Mutating a minibinder against a spore coat protein U-like protein

Our target was a spore coat protein U-like protein from Betaproteobacteria.

Target sequence: MLALGLIGIGANALAADTATVVVGATVLSKSNCKFNAPGTATLAFGNVDPASGSPATASTSLVLRCGGAAASATFNLTHDSGQWETAPNANRMKHATASPAEYMAYTLTLTPQSATIPKNTDQTITIDGSIAPADFQNASMGSYADSVVITLNP

Starting binder: SEEEEEEEFRREMEEAQERFRERMARAESLSEAERAFDEFMREMEELERRFEERGGKPHEMDSDVFIFLKNDDDEEEEEEEQ

The predicted pose of the binder on its target:
């Protein structure tokens, strides 16, 4: 007898892509805080399933440390809107080959965005990215990328 | 075979990403970092175009965020004339 639970279902065509966003960080003013090396990080969403009903998410981290004369220091982080934003905080990745140009919107969250920490103490910042299903479900296959600058403010 | 073509494409892409990361690590300004990113975008486009021209079909969305951090330990430029 055939195993009826396995009839013809295994060949769902799952299209999965990854998009690449490049983030740079600069110090806008002299502060007692600095990002630790390396000066770059990658937020990889991995394969994105266009049939998914859930956001595609990714996470990475960076580390900073503060010095100076005071026992503690405050930092504040901002990020820009990337290379192809439609408005402030409306980041988009760009498709490598599409003509006319195609984009995929995404969001970034820095946690903590600000804090007061003891000097000479490493502080990990979690960088979370998210792509809503509405932004990937009809997107073309291929590679997407963006570049974002994270700025450390006093 | 299709598998060999896909493996070669992935290898070429990984090499382009590695060259890009090395340029980003050496970049001394935001402008240099942006130029490195622009060149990487062009390389990525060319690799995907050639893959497609040989009958390859992208079946993955590859989405990466590259984060570049500039610290105070970069030397300051003097703004004064001599």
């Amino acid at each position: 007898m055939l195993a009826l639970g396995l009839i013809g279902i295994g060949a769902n065509a799952l299209a999965a892509d990854t998009a690449t966003v490049v983030v740079g960080a600069t110090v806008l003013s002299k502060s007692n805080c600095k990002f630790n090396a390396p000066g770059t990080a990658t937020l990889a969403f991995g394969n994105v399933d266009p049939a998914s009903g859930s956001p595609a998410t990714a996470s990475t981290s960076l580390v900073l440390r503060c010095g100076g004369a005071a026992a503690s220091a405050t930092f504040n982080l901002t990020h820009d809107s990337g290379q192809w934003e439609t408005a402030p905080n409306a980041n988009r990745m760009k498709h490598a080959t599409a003509s006319p140009a195609e984009y995929m919107a995404y969001t970034l969250t820095l946690t903590p965005q600000s804090a007061t920490i003891p000097k000479n103490t490493d502080q990990t910042i979690t960088i979370d990215g998210s792509i809503a299903p509405a932004d990937f479900q009809n997107a073309s296959m291929g590679s997407y990328a963006d570049s974002v600058v994270i700025t450390l403010n006093p | 075979s299709e598998e060999e073509e896909e493996e070669e494409f992935r290898r070429e892409m990984e090499e382009a990403q590695e060259r890009f990361r090395e340029r980003m690590a050496r970049a001394e300004s935001l402008s240099e970092a942006e130029r490195a990113f622009d060149e990487f975008m062009r390389e990525m486009e060319e690799l995907e175009r050639r893959f497609e021209e040989r009958g390859g079909k992208p079946h993955e969305m590859d989405s990466d965020v590259f984060i570049f951090l500039k610290n105070d330990d970069d030397e300051e430029e003097e703004e004064e004339e001599q």

All structures and effects described here were computed, and none was confirmed by experiment.

We began with D72A, at a binder loop aspartate that had no stable contact with the target. The result was a better predicted binder and became the working design. A72 formed a backbone hydrogen bond with target L152, and the pose shifted: the binder's strand exchanged its pairing with target A19 through A25 for partners including V148 and I150. Removing the charge may have favored this arrangement.

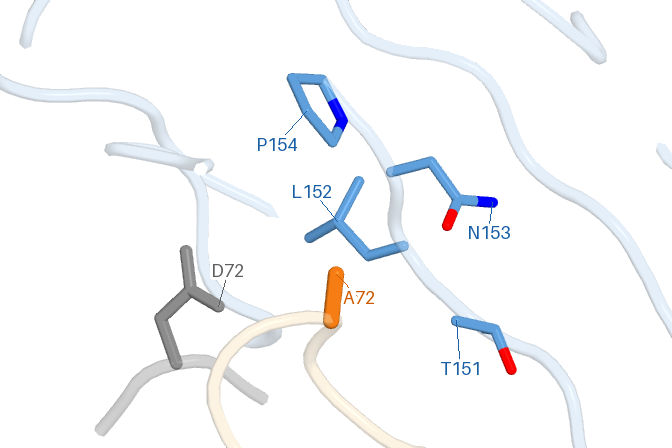
D72A near target T151, L152 and N153, with the old binder overlaid on the new pose, the old side chain gray, the new one orange and target residues blue. Only one of the repeated predictions is pictured each time, with dashes for its possible hydrogen bonds; the text goes by what most predictions agree on, which may be fewer bonds.

Next came E45I/V65G. On the binder's second helix, E45 touched target A96 and T97, while the strand's V65 lay against target M93, Y106, D146 and V148. The pair was expected to reduce affinity sharply, and no reliable pose emerged. Glycine may have emptied a hydrophobic site and loosened the strand, though neither mutation was tested alone.

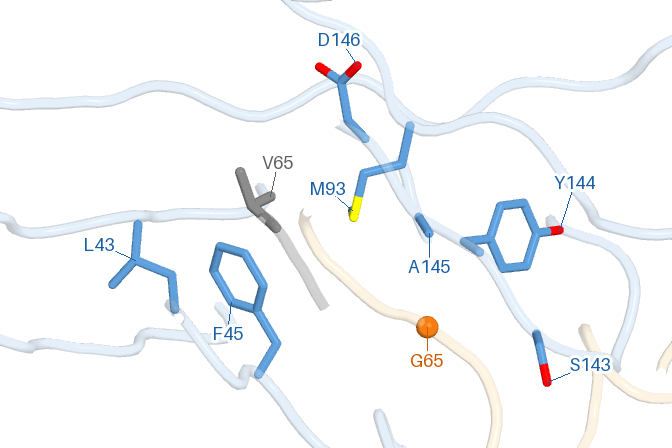
V65G overlaid on the earlier pose, near target L43, F45 and M93.

D62E/F68K changed two strand residues that bonded through their backbones, D62 to target G142 and Y144, and F68 to target V148 and I150. This was a far poorer predicted binder. It had no dependable placement, leaving the cause unclear.

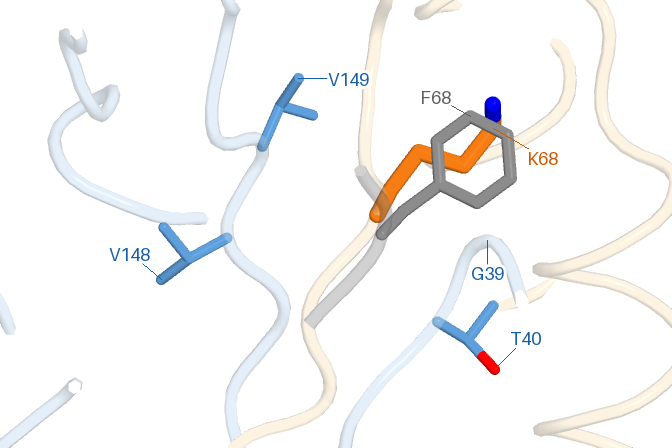
F68K with target G39, T40, V148 and V149.

I67L rearranged a strand side chain that nestled against target A41, I127 and I150. A large reduction in affinity was expected, and the pose became uncertain. Leucine is just as hydrophobic, so the site may depend on isoleucine's shape, whose branching near the backbone also suits strands.

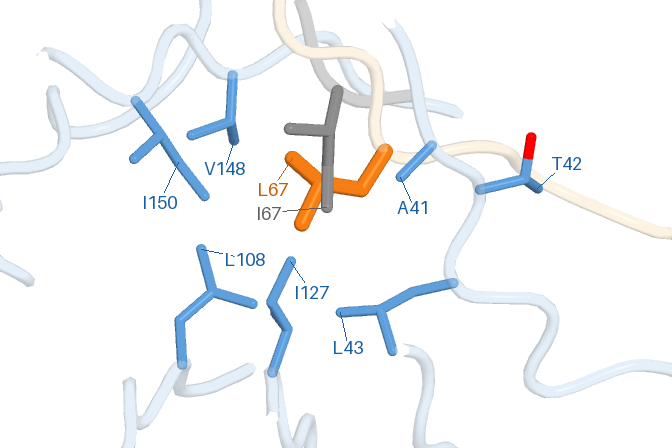
I67L overlaid on the earlier pose, near target A41, I127 and I150.

F37L/I67Q changed that same isoleucine along with the helix's F37, which covered target Q83, W84 and A145 through S147. It gave a much poorer predicted binder with no settled pose. Polar glutamine in a greasy site and loss of the aromatic ring were both plausible causes.

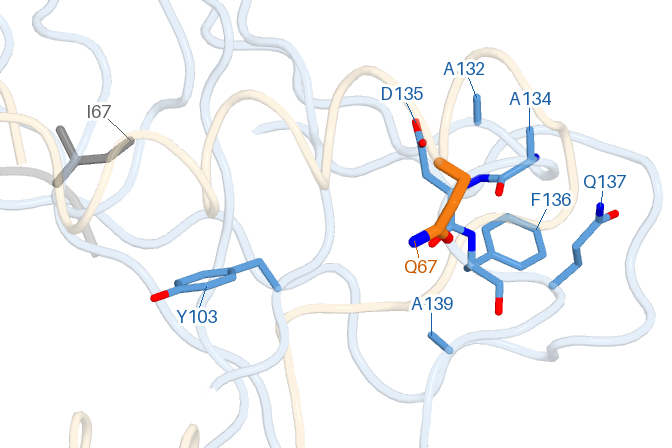
I67Q overlaid on the earlier pose, with target Y103, F136 and A139.

Then came K70R. The binder's lysine rested on target V149 and T151, its backbone bonded to I150 and L152. The mutation was expected to reduce affinity greatly. No trustworthy complex emerged, and the earlier contacts did not explain such a response to a conservative change.

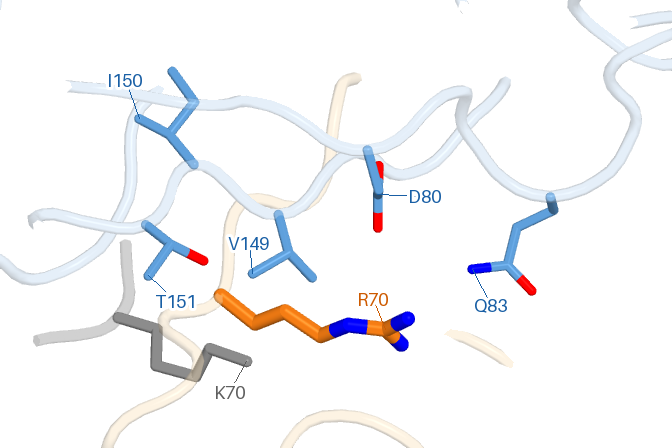
K70R overlaid on the earlier pose, near target Q83, V149 and T151.

S63P replaced a strand serine that touched target F45 and M93 and made backbone bonds to F45 and G46. Here we got a far better predicted binder, which became the working design. Proline lost the G46 bond but kept the other contacts and also reached target V48, M104 and I131. Its nonpolar ring probably filled this hydrophobic pocket better than a small hydroxyl group could.

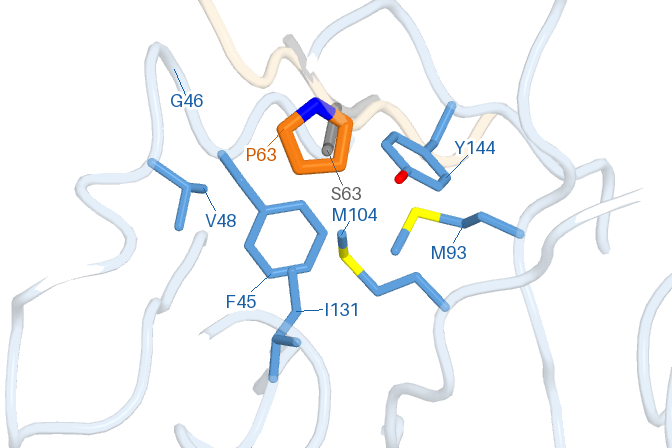
S63P among target F45, V48, M93, M104 and I131.

P63M put methionine into the pocket that proline occupied. The variant was a poorer predicted binder. Methionine retained proline's partners and added target Y144, but the binder's neighboring M61 lost contact with target M104 and Y144. A longer, flexible chain may have crowded its neighbor or given up useful rigidity.

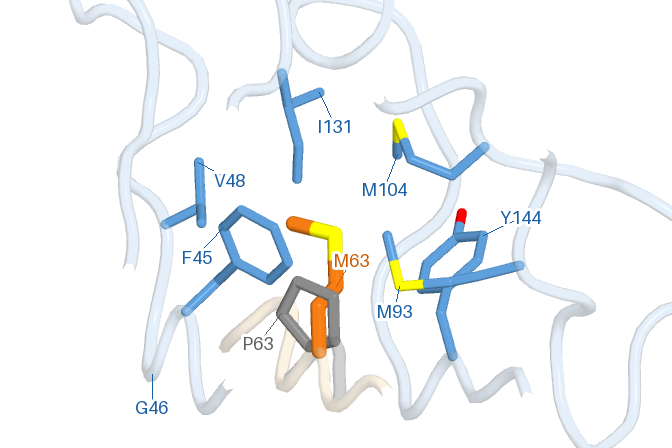
P63M among target F45, M93, M104 and Y144.

I67Y/L69F introduced aromatic rings into the strand, where I67 touched target A41, L43, I127 and I150, and L69 touched target F35, G39, T40, L62 and I150. Together they were expected to reduce affinity severely. The binder could not be placed reliably, perhaps because one or both rings were too bulky.

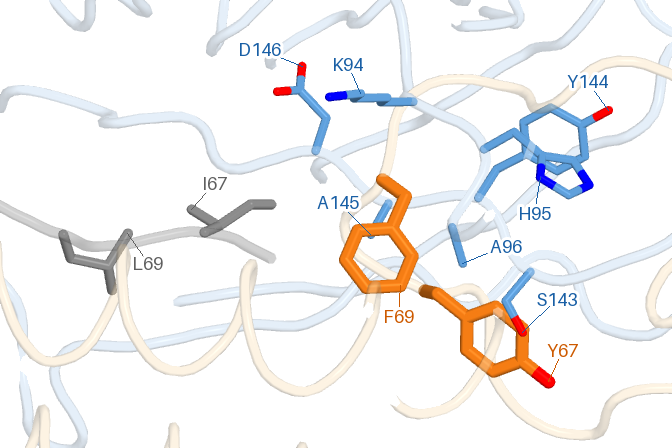
I67Y/L69F overlaid on the earlier pose, with target K94, H95 and Y144.

F68R/N71D altered the binder's F68, backbone-bonded to target V148 and I150, and N71, which touched target K34 and bonded to the backbone of F35. Predicted affinity was essentially unchanged, and the pair was not kept. Those contacts survived, and D71 also leaned on target F35 and L152, but the binder's A72 lost its L152 bond. Gains and losses may have cancelled.

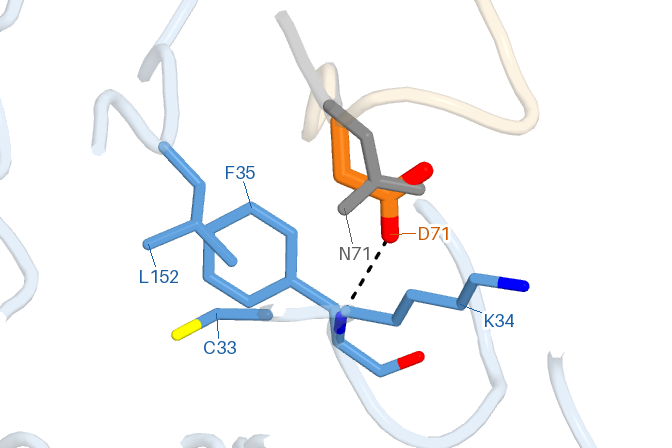
N71D beside target K34, F35 and L152.

E60K reversed the charge of a binder loop residue that touched target N47 and made a backbone bond to G142. It was expected to reduce affinity. Lysine preserved both contacts, so they offered no explanation, although the binder's E48 slipped off target T97.

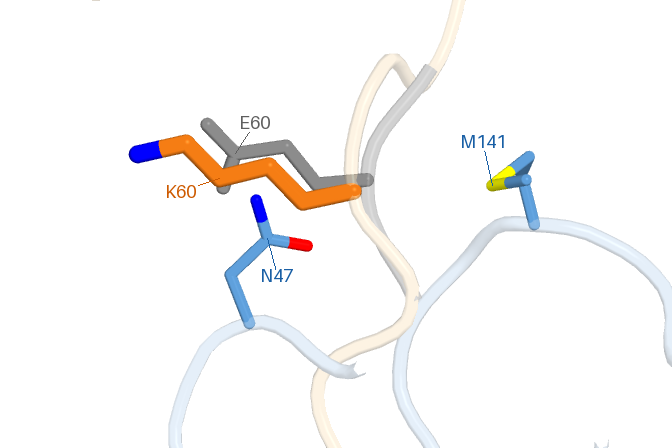
E60K beside target N47 and M141.

D62E was then tried alone, at the binder aspartate paired with the backbones of target G142 and Y144. One added methylene made a far poorer predicted binder. Both bonds and the charge remained, hinting that side-chain length mattered in a way the contacts did not reveal.

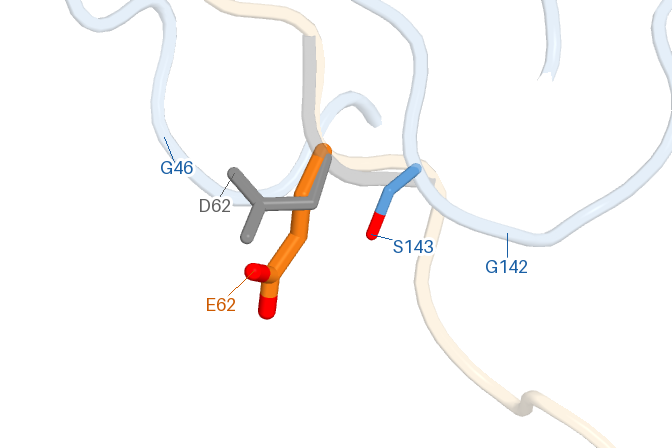
D62E near target G46, G142 and S143.

D62K placed lysine at that same backbone-paired position. This was a poorer predicted binder than the working design, though the loss was smaller than with glutamate. The backbone bonds again persisted, and length seemed a likelier problem than charge.

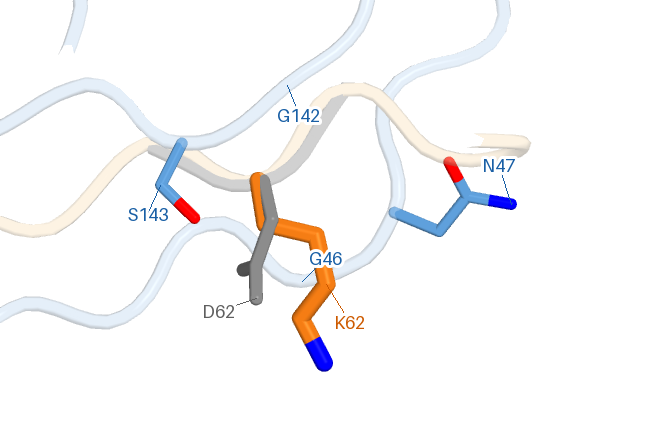
D62K near target G46, N47, G142 and S143.

Back on the binder's second helix, E48F replaced a glutamate that touched target A96 and T97 and hydrogen-bonded to S143. The expected reduction in affinity was large, with no well-defined pose. Phenylalanine's side chain cannot make those hydrogen bonds, which probably contributed.

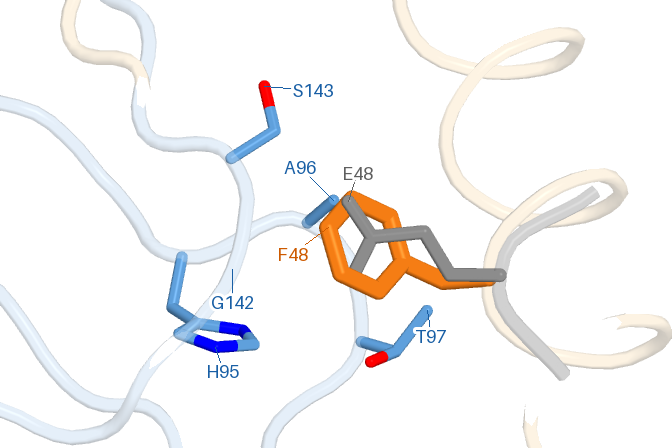
E48F with target A96, T97 and S143.

F68K/K70R revisited two strand positions whose backbones paired with target V148, I150 and L152, with K70 also touching V149. The combination was expected to enhance affinity and became the working design. The pairing held, R70 gained packing and a hydrogen bond with target T151, and the binder's M24 reached target T40. The T151 bond may have helped, but neither mutation could take the credit alone. Notice that both had appeared in far poorer predicted binders before P63 was present, so their effects apparently depended on the surrounding sequence.

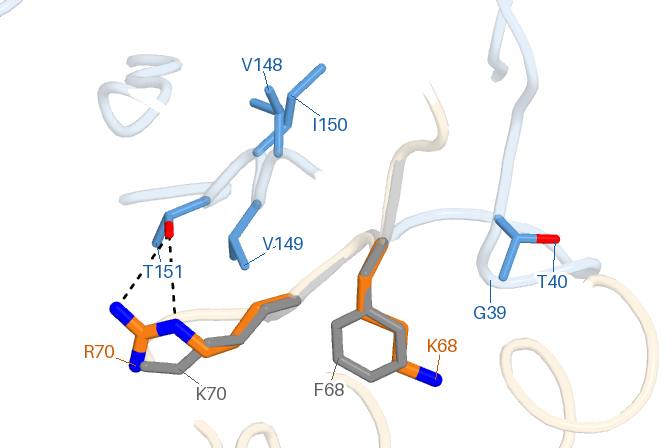
F68K/K70R beside target T40, V149, I150 and T151.

R21E took us to the binder's first helix, where arginine only grazed target T42. Expected affinity stayed about level, and the working design was retained. Glutamate formed a hydrogen bond to T42, perhaps worth little in competition with water.

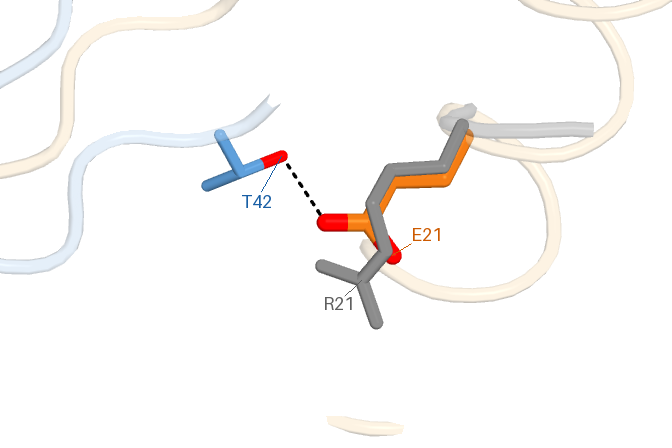
R21E beside target T42.

D62N swapped the binder aspartate paired with target G142 and Y144 for its neutral counterpart. It was a comparable predicted binder and was not adopted. The backbone bonds remained. Set beside glutamate and lysine, this suggested that position 62 needed a short side chain more than a negative one.

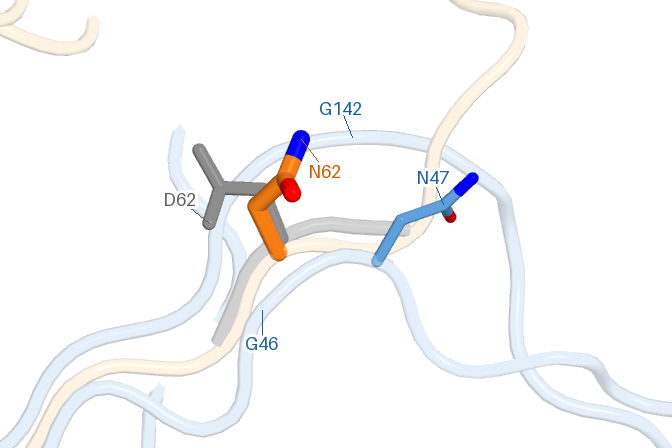
D62N near target G46, N47 and G142.

R21E/D64Q combined the helix mutation near target T42 with one at the strand's D64, whose backbone bonded to target Y144 and D146. Predicted affinity hardly moved, so neither was carried forward. E21 again bonded to T42, and Q64 kept the pairing while touching target A44. These additions were probably too peripheral to matter.

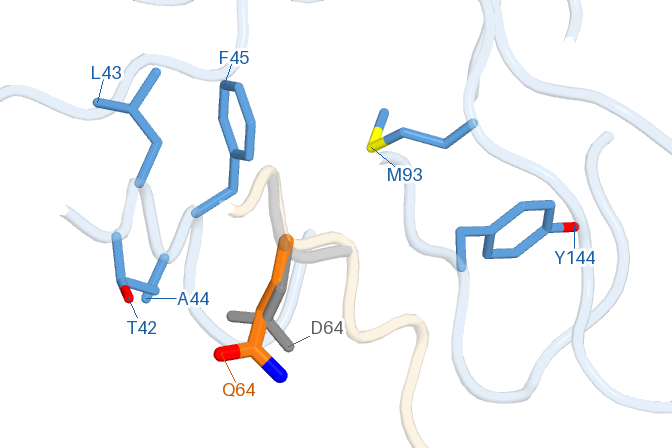
D64Q near target T42, A44 and Y144.

F37R/D73E changed the binder's ring over target Q83, W84 and A145 through S147, plus a loop aspartate that merely brushed target K30 through C33. The outcome was a much poorer predicted binder without a credible pose. Putting a charge in place of the ring was the likelier cause, though the trial did not isolate it.

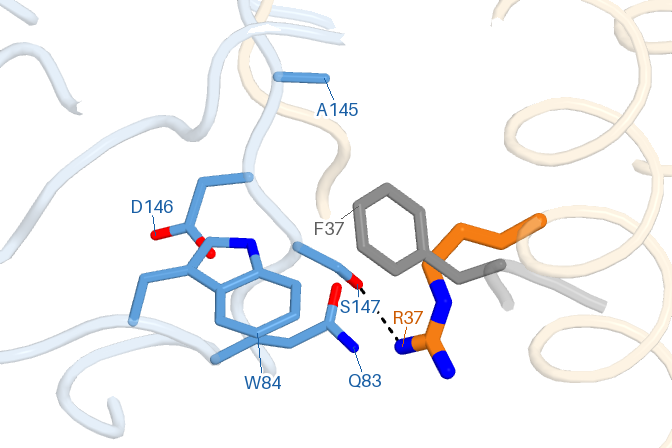
F37R with target Q83, W84, A145, D146 and S147.

The best design overall carried S63P/F68K/K70R/D72A and was a far better predicted binder than the starting sequence.

Final binder: SEEEEEEEFRREMEEAQERFRERMARAESLSEAERAFDEFMREMEELERRFEERGGKPHEMDPDVFIKLRNADDEEEEEEEQ

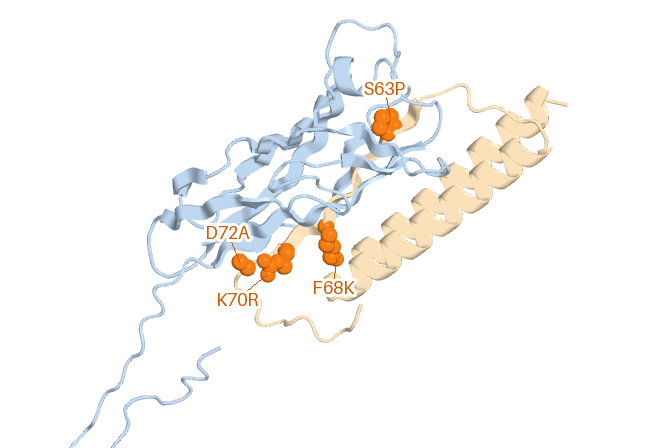
The final complex, with the target pale blue, the binder pale orange and side chains that differ from the start as orange spheres.

So what did this target want? The predictions favored an extended binder segment, from about position 60 to 72, pairing its backbone with target G39 through V48 on one side and G142 through L152 on the other. Alternating hydrophobic side chains, M61, P63, V65, I67 and L69, filled the groove between them. Proline was preferred at 63 over serine or methionine, and isoleucine at 67 over leucine. Around that core, the predictions favored a short aspartate or asparagine at 62, glutamate over lysine at 60, alanine over aspartate at 72, and K68 together with R70 once P63 was present. From the helix, aromatic F37 and hydrogen-bonding E48 appeared worth preserving.

The predictions argued against long side chains at 62 and phenylalanine at 48. Less directly, since these came in paired mutations, they discouraged glycine at 65, glutamine at 67, aromatic rings at 67 and 69, and loss of the ring at 37. Extra contacts at the edge of the interface, such as those from positions 21 and 64, added little to expected affinity.